# Substitutions at a nanobody's interface with molybdopterin synthase

The starting design was a 118-residue nanobody (VHH) modelled against the molybdopterin synthase catalytic subunit from Roseibacillus. It sat across a patch of helix, strand and loop, using all three CDRs and part of its framework. All structures and binding effects here were computed rather than measured, and may be mistaken.

Target sequence: MFSITTQLIDPAPLIAAVESPSSGALVVFEGRVRNHHLGKDVIALNYTSHPTLAQSEGQKLVDETLAKFPDVEAIAATHRTGYLKVGEKAVAIAVSSPHRPAAFAACDYLAAQLKNRLPVWKEEHFADGEVSWTK

Starting nanobody: EVQLQESGGGLVQAGGSLRLSCAASGSLSRFEFVGWYRQAPGKQREVVAVINSRGSPFYVDSVKGRFTISRDNAKNTVYLQMNSLKPEDTAVYYCNVLYGDSLDDQEWGKGTLVTVSS

Predicted structure:
Amino acid sequence: MFSITTQLIDPAPLIAAVESPSSGALVVFEGRVRNHHLGKDVIALNYTSHPTLAQSEGQKLVDETLAKFPDVEAIAATHRTGYLKVGEKAVAIAVSSPHRPAAFAACDYLAAQLKNRLPVWKEEHFADGEVSWTK
Amino acid sequence: EVQLQESGGGLVQAGGSLRLSCAASGSLSRFEFVGWYRQAPGKQREVVAVINSRGSPFYVDSVKGRFTISRDNAKNTVYLQMNSLKPEDTAVYYCNVLYGDSLDDQEWGKGTLVTVSS
């Protein structure tokens, strides 16, 4: 399950969504706003997305990950949009599986795919007043 | 109110190319997302490509590497260069704009037919 939100990310609902008596492993990843990029102090990020496209593409990436890692039982992920301060969570992923190796591998794979393929764009706001954007 | 007018559709053989244009009656720079959608006979309308206000594109997997979206804010026009066309690309192609931060506010063109013969 994948979602886009404008609210602060709480990983607890994601963890609850993937919990199962048959899964001995549960992995959580959080991508958080760092205080620097390219040697400059970052104070905030502004994430923009196409709302329907980001939702559908994110769900496709979750489905691809489940197909690629058939030992994984469940995946839940969310990406936040809007203004985020340093330390706030931009993305959270929860993965459950019977055993540890598949949970870690699937989580790492999905994190990379969301970064590269999700139609979400970020605008970095630096302490010196400069603003730049990346994909 | 922005009005959108598509042009450049037509009949083309498989492997061929077409360039679609969408002229906007107002400033394109106001729209966060501008894009192309298509609807094949009997199918739901689907996204093909979108481009954000900074010129960064997104493509669905079926057209990556073959189609290129661009926007010319000085001419208030968005383009779709379609190369290596396949019969599966046959559809009515629609231009779309999405206002600012509002997800519900959209404008659509009337569409232009693209037919790809085998």
């Amino acid at each position: 399950m994948f979602s886009i939100t404008t609210q602060l990310i709480d990983p607890a609902p994601l963890i609850a969504a993937v919990e199962s008596p048959s899964s001995g492993a549960l992995v959580v990843f959080e991508g958080r706003v760092r205080n620097h990029h390219l040697g400059k102090d970052v104070i905030a990020l502004n994430y923009t997305s196409h709302p329907t496209l980001a939702q559908s593409e994110g769900q496709k990436l979750v489905d691809e990950t489940l197909a690629k890692f058939p030992d994984v039982e469940a995946i839940a992920a969310t990406h936040r949009t809007g203004y985020l301060k340093v330390g706030e969570k931009a993305v959270a992923i929860a993965v459950s599986s019977p055993h540890r190796p598949a949970a870690f591998a699937a989580c790492d794979y999905l994190a990379a795919q969301l970064k590269n393929r999700l139609p979400v764009w970020k605008e970095e706001h630096f302490a010196d007043g400069e603003v730049s954007w990346t994909k | 109110e922005v009005q959108l007018q598509e042009s450049g559709g037509g009949l083309v053989q498989a492997g061929g190319s077409l360039r679609l244009s969408c002229a906007a009656s107002g400033s394109l720079s106001r729209f966060e997302f501008v894009g192309w959608y298509r609807q094949a006979p009997g199918k739901q309308r689907e996204v093909v490509a979108v481009i954000n206000s900074r010129g960064s594109p997104f493509y669905v997997d079926s057209v990556k590497g073959r189609f290129t979206i661009s926007r010319d804010n000085a001419k208030n026009t968005v383009y779709l260069q379609m190369n290596s066309l396949k019969p599966e690309d046959t559809a009515v192609y629609y231009c779309n704009v999405l206002y600012g931060d509002s997800l519900d506010d959209q404008e659509w063109g009337k569409g232009t037919l693209v037919t790809v013969s085998s």

Numbering runs sequentially along each chain and does not follow an antibody scheme. The binder's F33, N52, S56 and F58 gathered around target W121, while binder R54 lay against target W133 and formed a salt bridge with E123. Binder V47 and V50 met target L53, and L98 and L103 in CDR3 covered target P51. In the framework, D61 paired with target R117.

## CDR2 and the surface around target W121

The V50Q mutant was predicted to perform far worse against the target than the starting design, which remained the baseline. Binder V50 had rested against target L53, and with glutamine there the complex could not be modelled with confidence. A longer, polar side chain probably fitted poorly beside that leucine, since burying an amide is costly unless it finds hydrogen-bond partners.

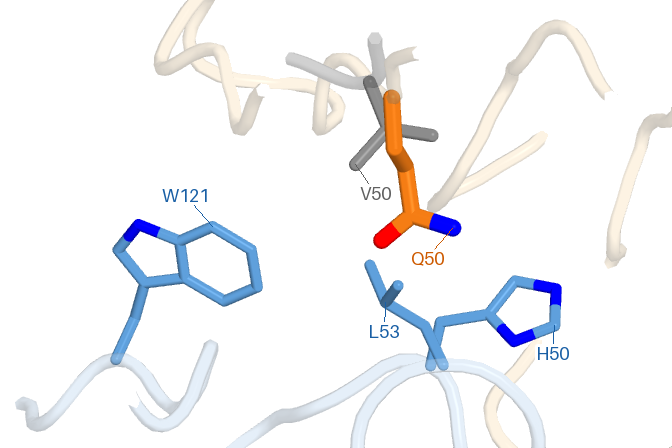
V50Q near target H50, L53 and W121, with the old side chain in gray, the new one in orange and target residues in blue. These views use one predicted model apiece and draw its polar contacts as dashes; the text counts only contacts that most of the models share.

R54G+F58N performed worse than the baseline in the prediction. Binder R54 had engaged target E123 and W133, and F58 had lain against target L53, E57, P119 and W121. The mutant had no reliable placement. Both substitutions removed a good deal of packing surface, so either could have been responsible.

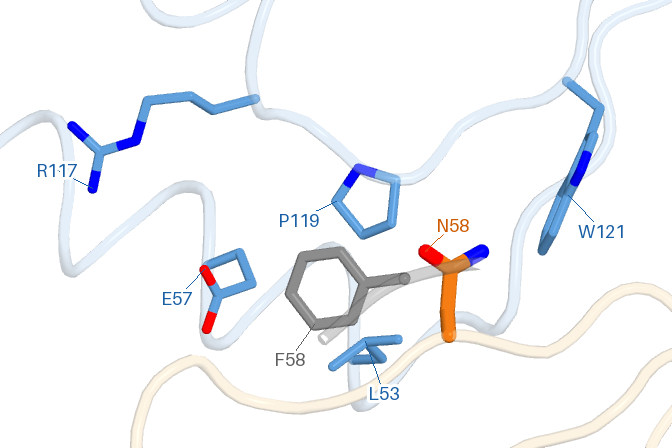
The F58N substitution with target L53, E57, R117, P119 and W121.

Modelling F58V+L103Y suggested much poorer binding, and no dependable binding mode emerged. Valine is short and branched near the backbone, so it may not have reached target P119 and W121 as the ring of F58 had. Tyrosine also added bulk where binder L103 had met target P51, and the two effects could not be separated.

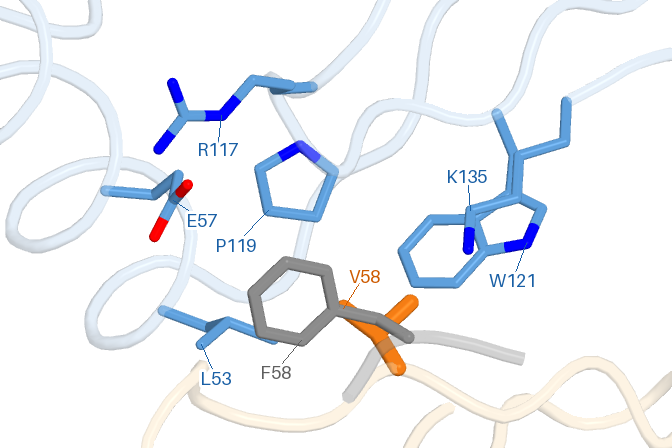
The F58V substitution with target L53, E57, R117, P119, W121 and K135.

The computed interaction of F33Y+S56A kept about the strength of the baseline, and the pair was not carried forward. In CDR1, Y33 preserved the packing on target S49, H50 and W121, reached P51, and hydrogen-bonded to the S49 backbone. Binder A56 still touched target W121, but lost serine's hydrogen bond to it and the contact with W133. Elsewhere, binder D61 settled against target R117, and binder K64 bonded to the backbone of target N116. The gains and losses may simply have cancelled.

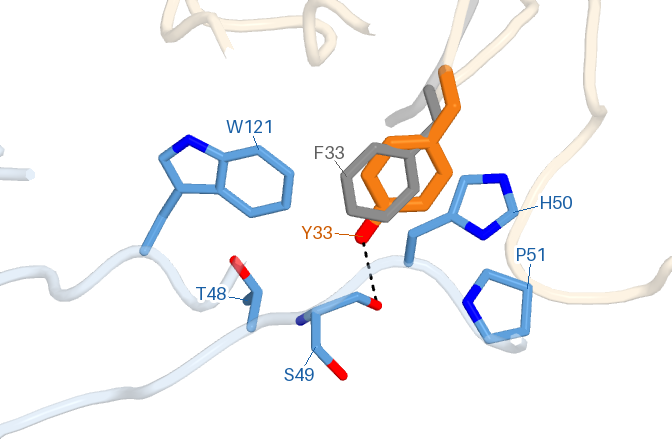
The F33Y substitution with target T48, S49, H50, P51 and W121.

R54E led to a loss in predicted affinity. The arginine had paired with target E123 and leaned on W133, so the substitution put a negative charge where it could face another. Repulsion was a plausible cause, though there was no trustworthy model of the mutant complex to confirm it.

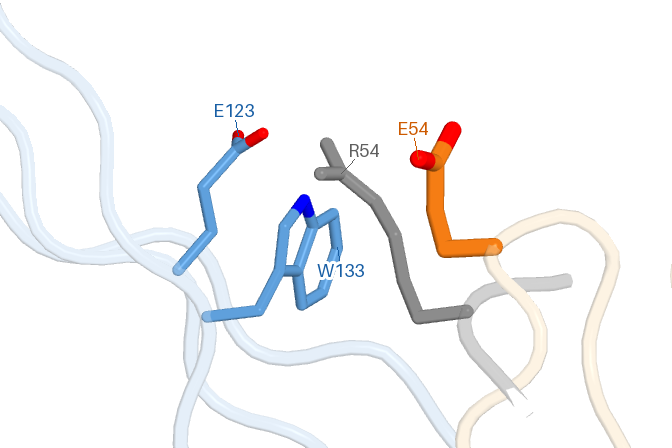
R54E beside target E123 and W133.

On the prediction for F58M, binding would be much stronger, and this mutant became the baseline. Methionine kept the contacts with target P119 and W121, gave up L53 and E57, and reached V120 and K135. Its flexible, unbranched hydrophobic chain probably followed this surface better than a rigid ring, while offering reach that asparagine and valine lacked.

The surrounding interface shifted too. Binder F33 gained target P51, binder V60 came against target E57, and binder D61 made a backbone hydrogen bond with that glutamate. Binder V50 left target L53, and R54 lost its salt bridge to target E123, so that ion pair was apparently dispensable in this arrangement.

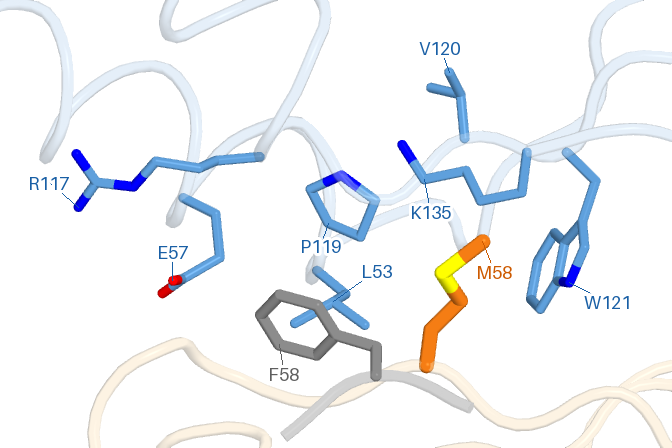
F58M among target L53, E57, R117, P119, V120, W121 and K135.

Against the target, V50K+N52M was predicted to perform far worse than the new baseline. Binder V50 now sat against target H50 and W121, and binder N52 also touched W121. The mutant could not be placed with any certainty. Burying a lysine charge was a likely problem, although the longer methionine might also have crowded the tryptophan.

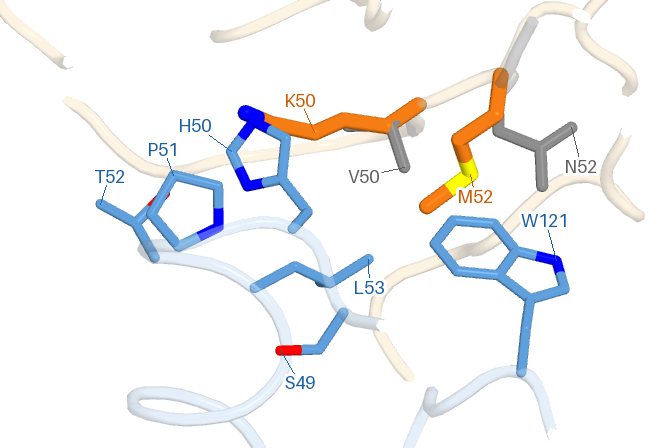
V50K+N52M laid onto the earlier design's pose, with target S49, H50, P51, T52, L53 and W121.

## The loops facing target W133 and S49 to P51

R54L+D101W performed far worse than the baseline in the calculation. Leucine still lay on target W133, as arginine had. In CDR3, D101 had only grazed target P51, whereas tryptophan reached T48, and binder L103 lost a contact with target T52. These modest changes did not explain so large a drop. Replacing two charged residues with hydrophobic ones may have mattered more than the contacts showed.

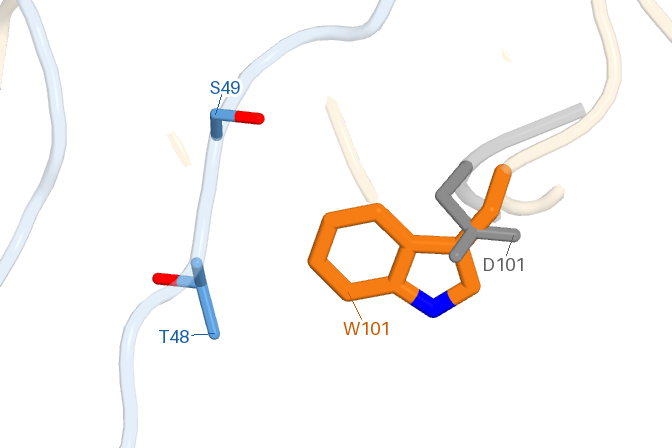
The D101W substitution with target T48 and S49.

Modelling F33L+D101F pointed to much poorer binding. The ring of binder F33 had spanned target S49, H50, P51 and W121, while D101 lay at the fringe of P51. No convincing complex was found for the mutant. Leucine may have covered the ring's site poorly, but this was also another unfavorable pair with an aromatic residue at binder position 101.

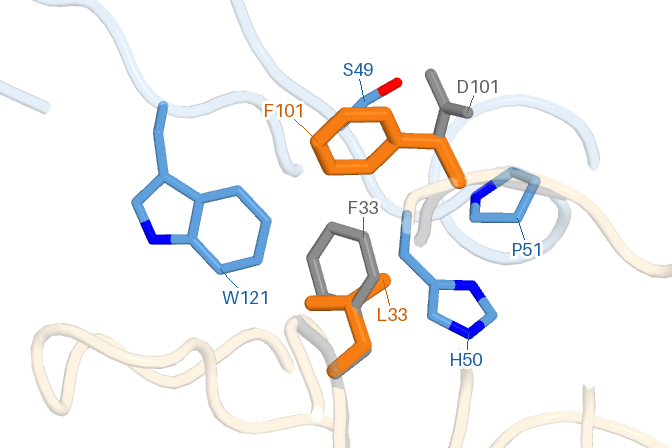
F33L+D101F laid onto the earlier design's pose, with target S49, H50, P51 and W121.

The predicted interaction of V50N+S56L lost a great deal of strength against the baseline, and its geometry was uncertain. Asparagine put a polar group where valine had met target H50 and W121. Leucine removed the hydroxyl of binder S56, a residue that had hydrogen-bonded to W121. Either could have disturbed the fit around that tryptophan.

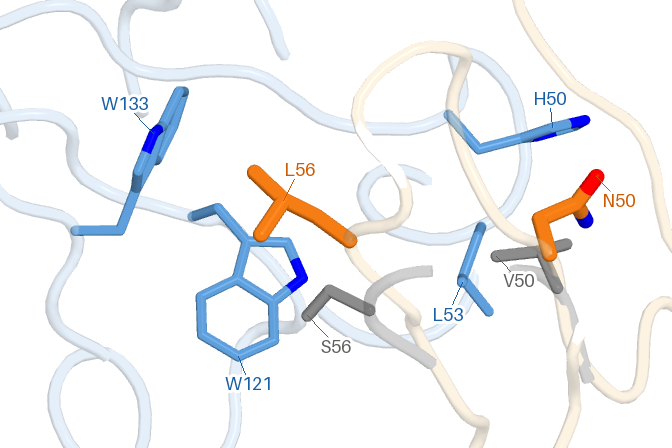
V50N+S56L with target H50, L53, W121 and W133.

R54Y+S56Q brought a loss in predicted affinity. Binder Y54 stayed against target W133, and Q56 touched both W121 and W133, but the hydrogen bond to W121 was gone. The added contact seemingly did not make up for losing that bond, the arginine, or both.

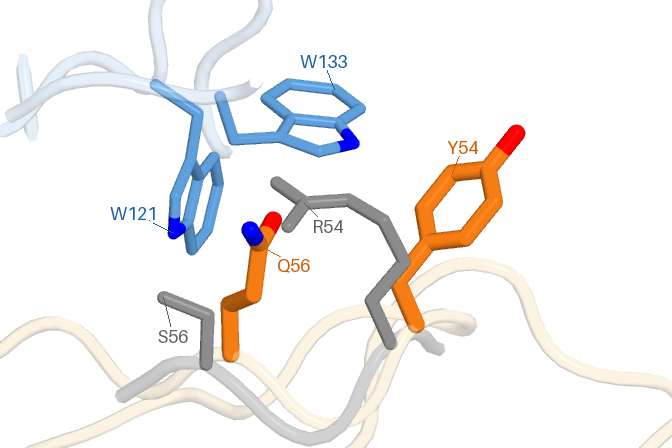
R54Y+S56Q beside target W121 and W133.

R54V alone would, on this prediction, make binding weaker. Arginine had rested on target W133, whereas valine made no lasting contact with the target. Because the baseline already lacked the salt bridge to target E123, this suggested that arginine offered something else, perhaps its reach and the attraction between a cation and an aromatic ring.

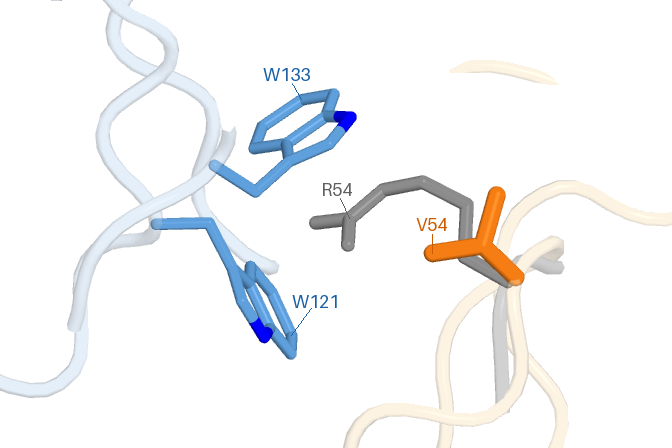
R54V beside target W121 and W133.

F33Y+L98M was predicted to perform better than the baseline, and both substitutions were carried forward with F58M. Binder Y33 kept the ring's contacts with target S49, H50, P51 and W121 and added a hydrogen bond to the S49 backbone. In CDR3, L98 had touched target H50 and P51, while M98 touched only P51 in this model.

The new hydrogen bond was an appealing explanation, since it had also appeared in F33Y+S56A, where losing the serine could have masked a benefit. However, F33Y was never tested alone, so L98M may have supplied some or all of the gain.

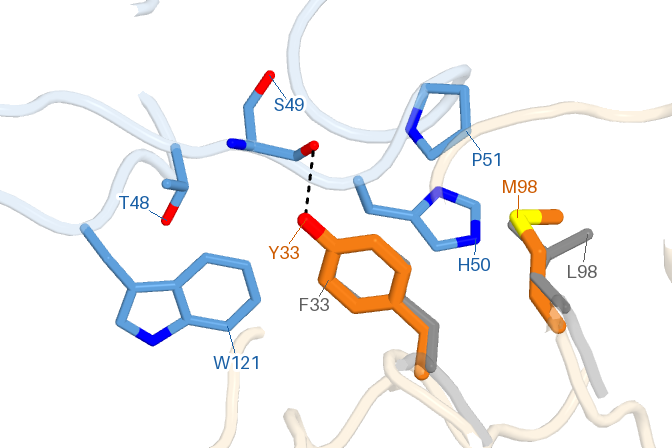
F33Y+L98M with target T48, S49, H50, P51 and W121.

## The interface rim and CDR3

With L28I+Y59F, the computed interaction gained strength, and this mutant became the baseline. Binder position 28 in CDR1 had no persistent target contact as leucine or isoleucine, and position 59 in CDR2 only brushed target L53 with either ring. Elsewhere, binder D101 came to rest on target P51, and binder V50 lost target W121. Direct contacts did not explain the improvement, which might have come from a subtle change in how the loops were supported.

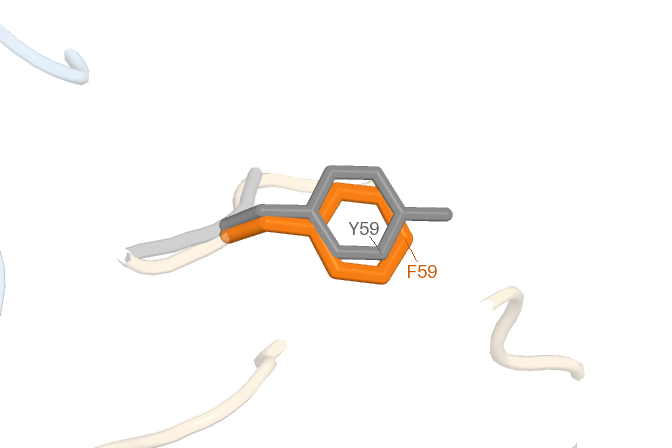
The Y59F substitution, with no target residue close enough to be drawn.

L103F gave a loss in predicted affinity. Leucine in this CDR3 position had met target P51, and phenylalanine touched both P51 and T52. The wider contact did not account for the result, though the rigid ring may have fitted the start of that helix less comfortably.

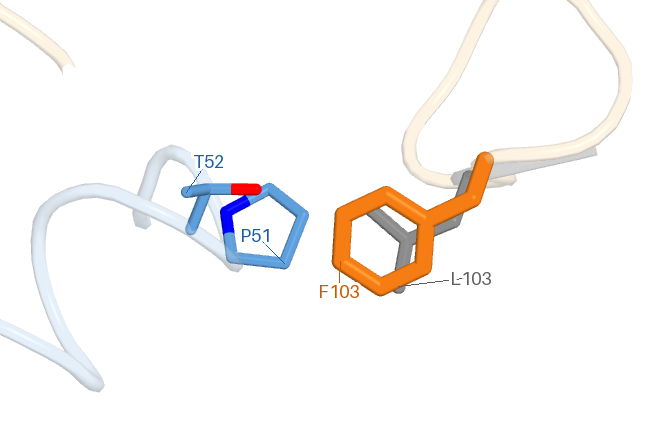
L103F beside target P51 and T52.

According to the prediction, R54N+D101E would make binding much weaker. Binder E101 kept the contact with target P51 and added a hydrogen bond to the S49 backbone, while N54 scarcely reached target W133. Losing the arginine's packing would be consistent with R54V, but a cost from the glutamate could not be excluded.

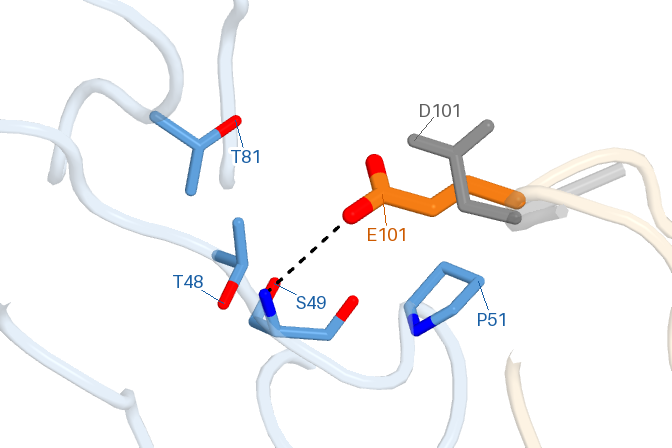
The D101E substitution with target T48, S49, P51 and T81.

## CDR2 beside target H50 and W121

V50L+R54N was predicted to perform far worse than the baseline, with no well-defined bound arrangement. Binder V50 had been touching target H50, and R54 target W133. Leucine kept the hydrophobic character of position 50 but may have been too large. Since R54N had already appeared in a strongly unfavorable pair, this was weak evidence about leucine itself.

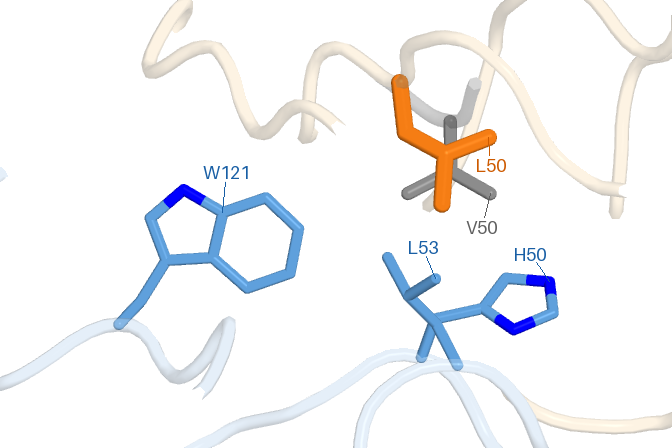
The V50L substitution with target H50, L53 and W121.

N52G performed far worse than the baseline when modelled against the target. Binder N52 had lain against target W121, and without its side chain the nanobody could not be positioned reliably. Glycine removed that packing and may also have loosened CDR2, which carries R54, S56 and M58.

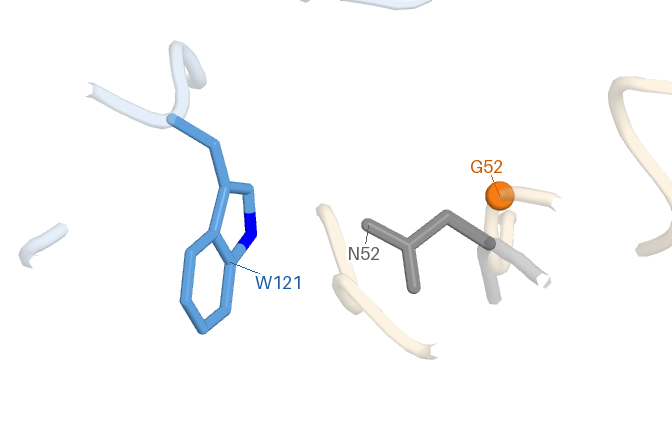
N52G beside target W121.

## The whole interface

The best design overall carried L28I+F33Y+F58M+Y59F+L98M. It was predicted to bind far better than the starting nanobody, and its interface was modelled with confidence.

Final nanobody: EVQLQESGGGLVQAGGSLRLSCAASGSISRFEYVGWYRQAPGKQREVVAVINSRGSPMFVDSVKGRFTISRDNAKNTVYLQMNSLKPEDTAVYYCNVMYGDSLDDQEWGKGTLVTVSS

In this complex, binder Y33, N52, S56 and M58 surrounded target W121, and R54 lay on target W133. Binder M98, D101 and L103 covered target P51, with M98 also reaching H50. From the framework, V47 met target T52 and L53, and V60 met target E57. Binder E46 and D61 formed salt bridges with target K60 and R117, respectively. D61 also kept its backbone hydrogen bond with target E57, although their negative charges lay close together.

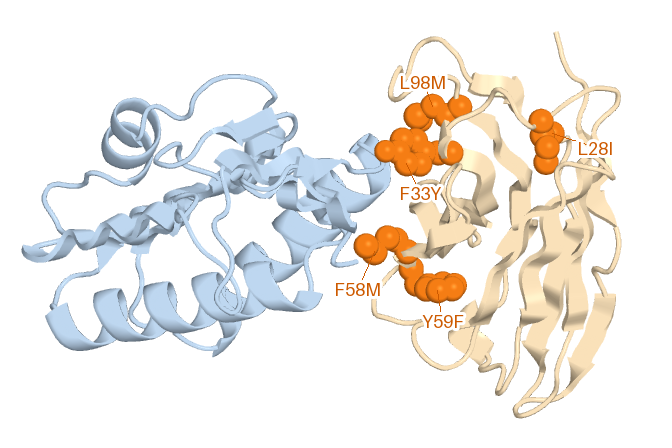
The final complex, with the target in pale blue, the binder in pale orange and side chains that differ from the start as orange spheres.

For this target, the predictions favored a binder that enclosed W121 and covered the neighboring S49 to P51 stretch. The clearest evidence came from single substitutions in the binder, which supported flexible, hydrophobic methionine at 58, small nonpolar valine at 50, asparagine over glycine at 52, long cationic arginine at 54, and leucine over phenylalanine at 103. Paired substitutions gave more tentative support to hydrogen-bonding tyrosine at 33 alongside methionine at 98, serine at 56, aspartate at 101, and I28 with F59.

The predictions disfavored a polar residue at binder position 50 and every replacement tried for R54. Mutants with short side chains at 58, larger ones at 56 or aromatics at 101 also fared poorly, though always with a second substitution. Extra contacts at the rim were no guarantee of better predicted binding, and the favored designs all preserved the packing and hydrogen bond at target W121.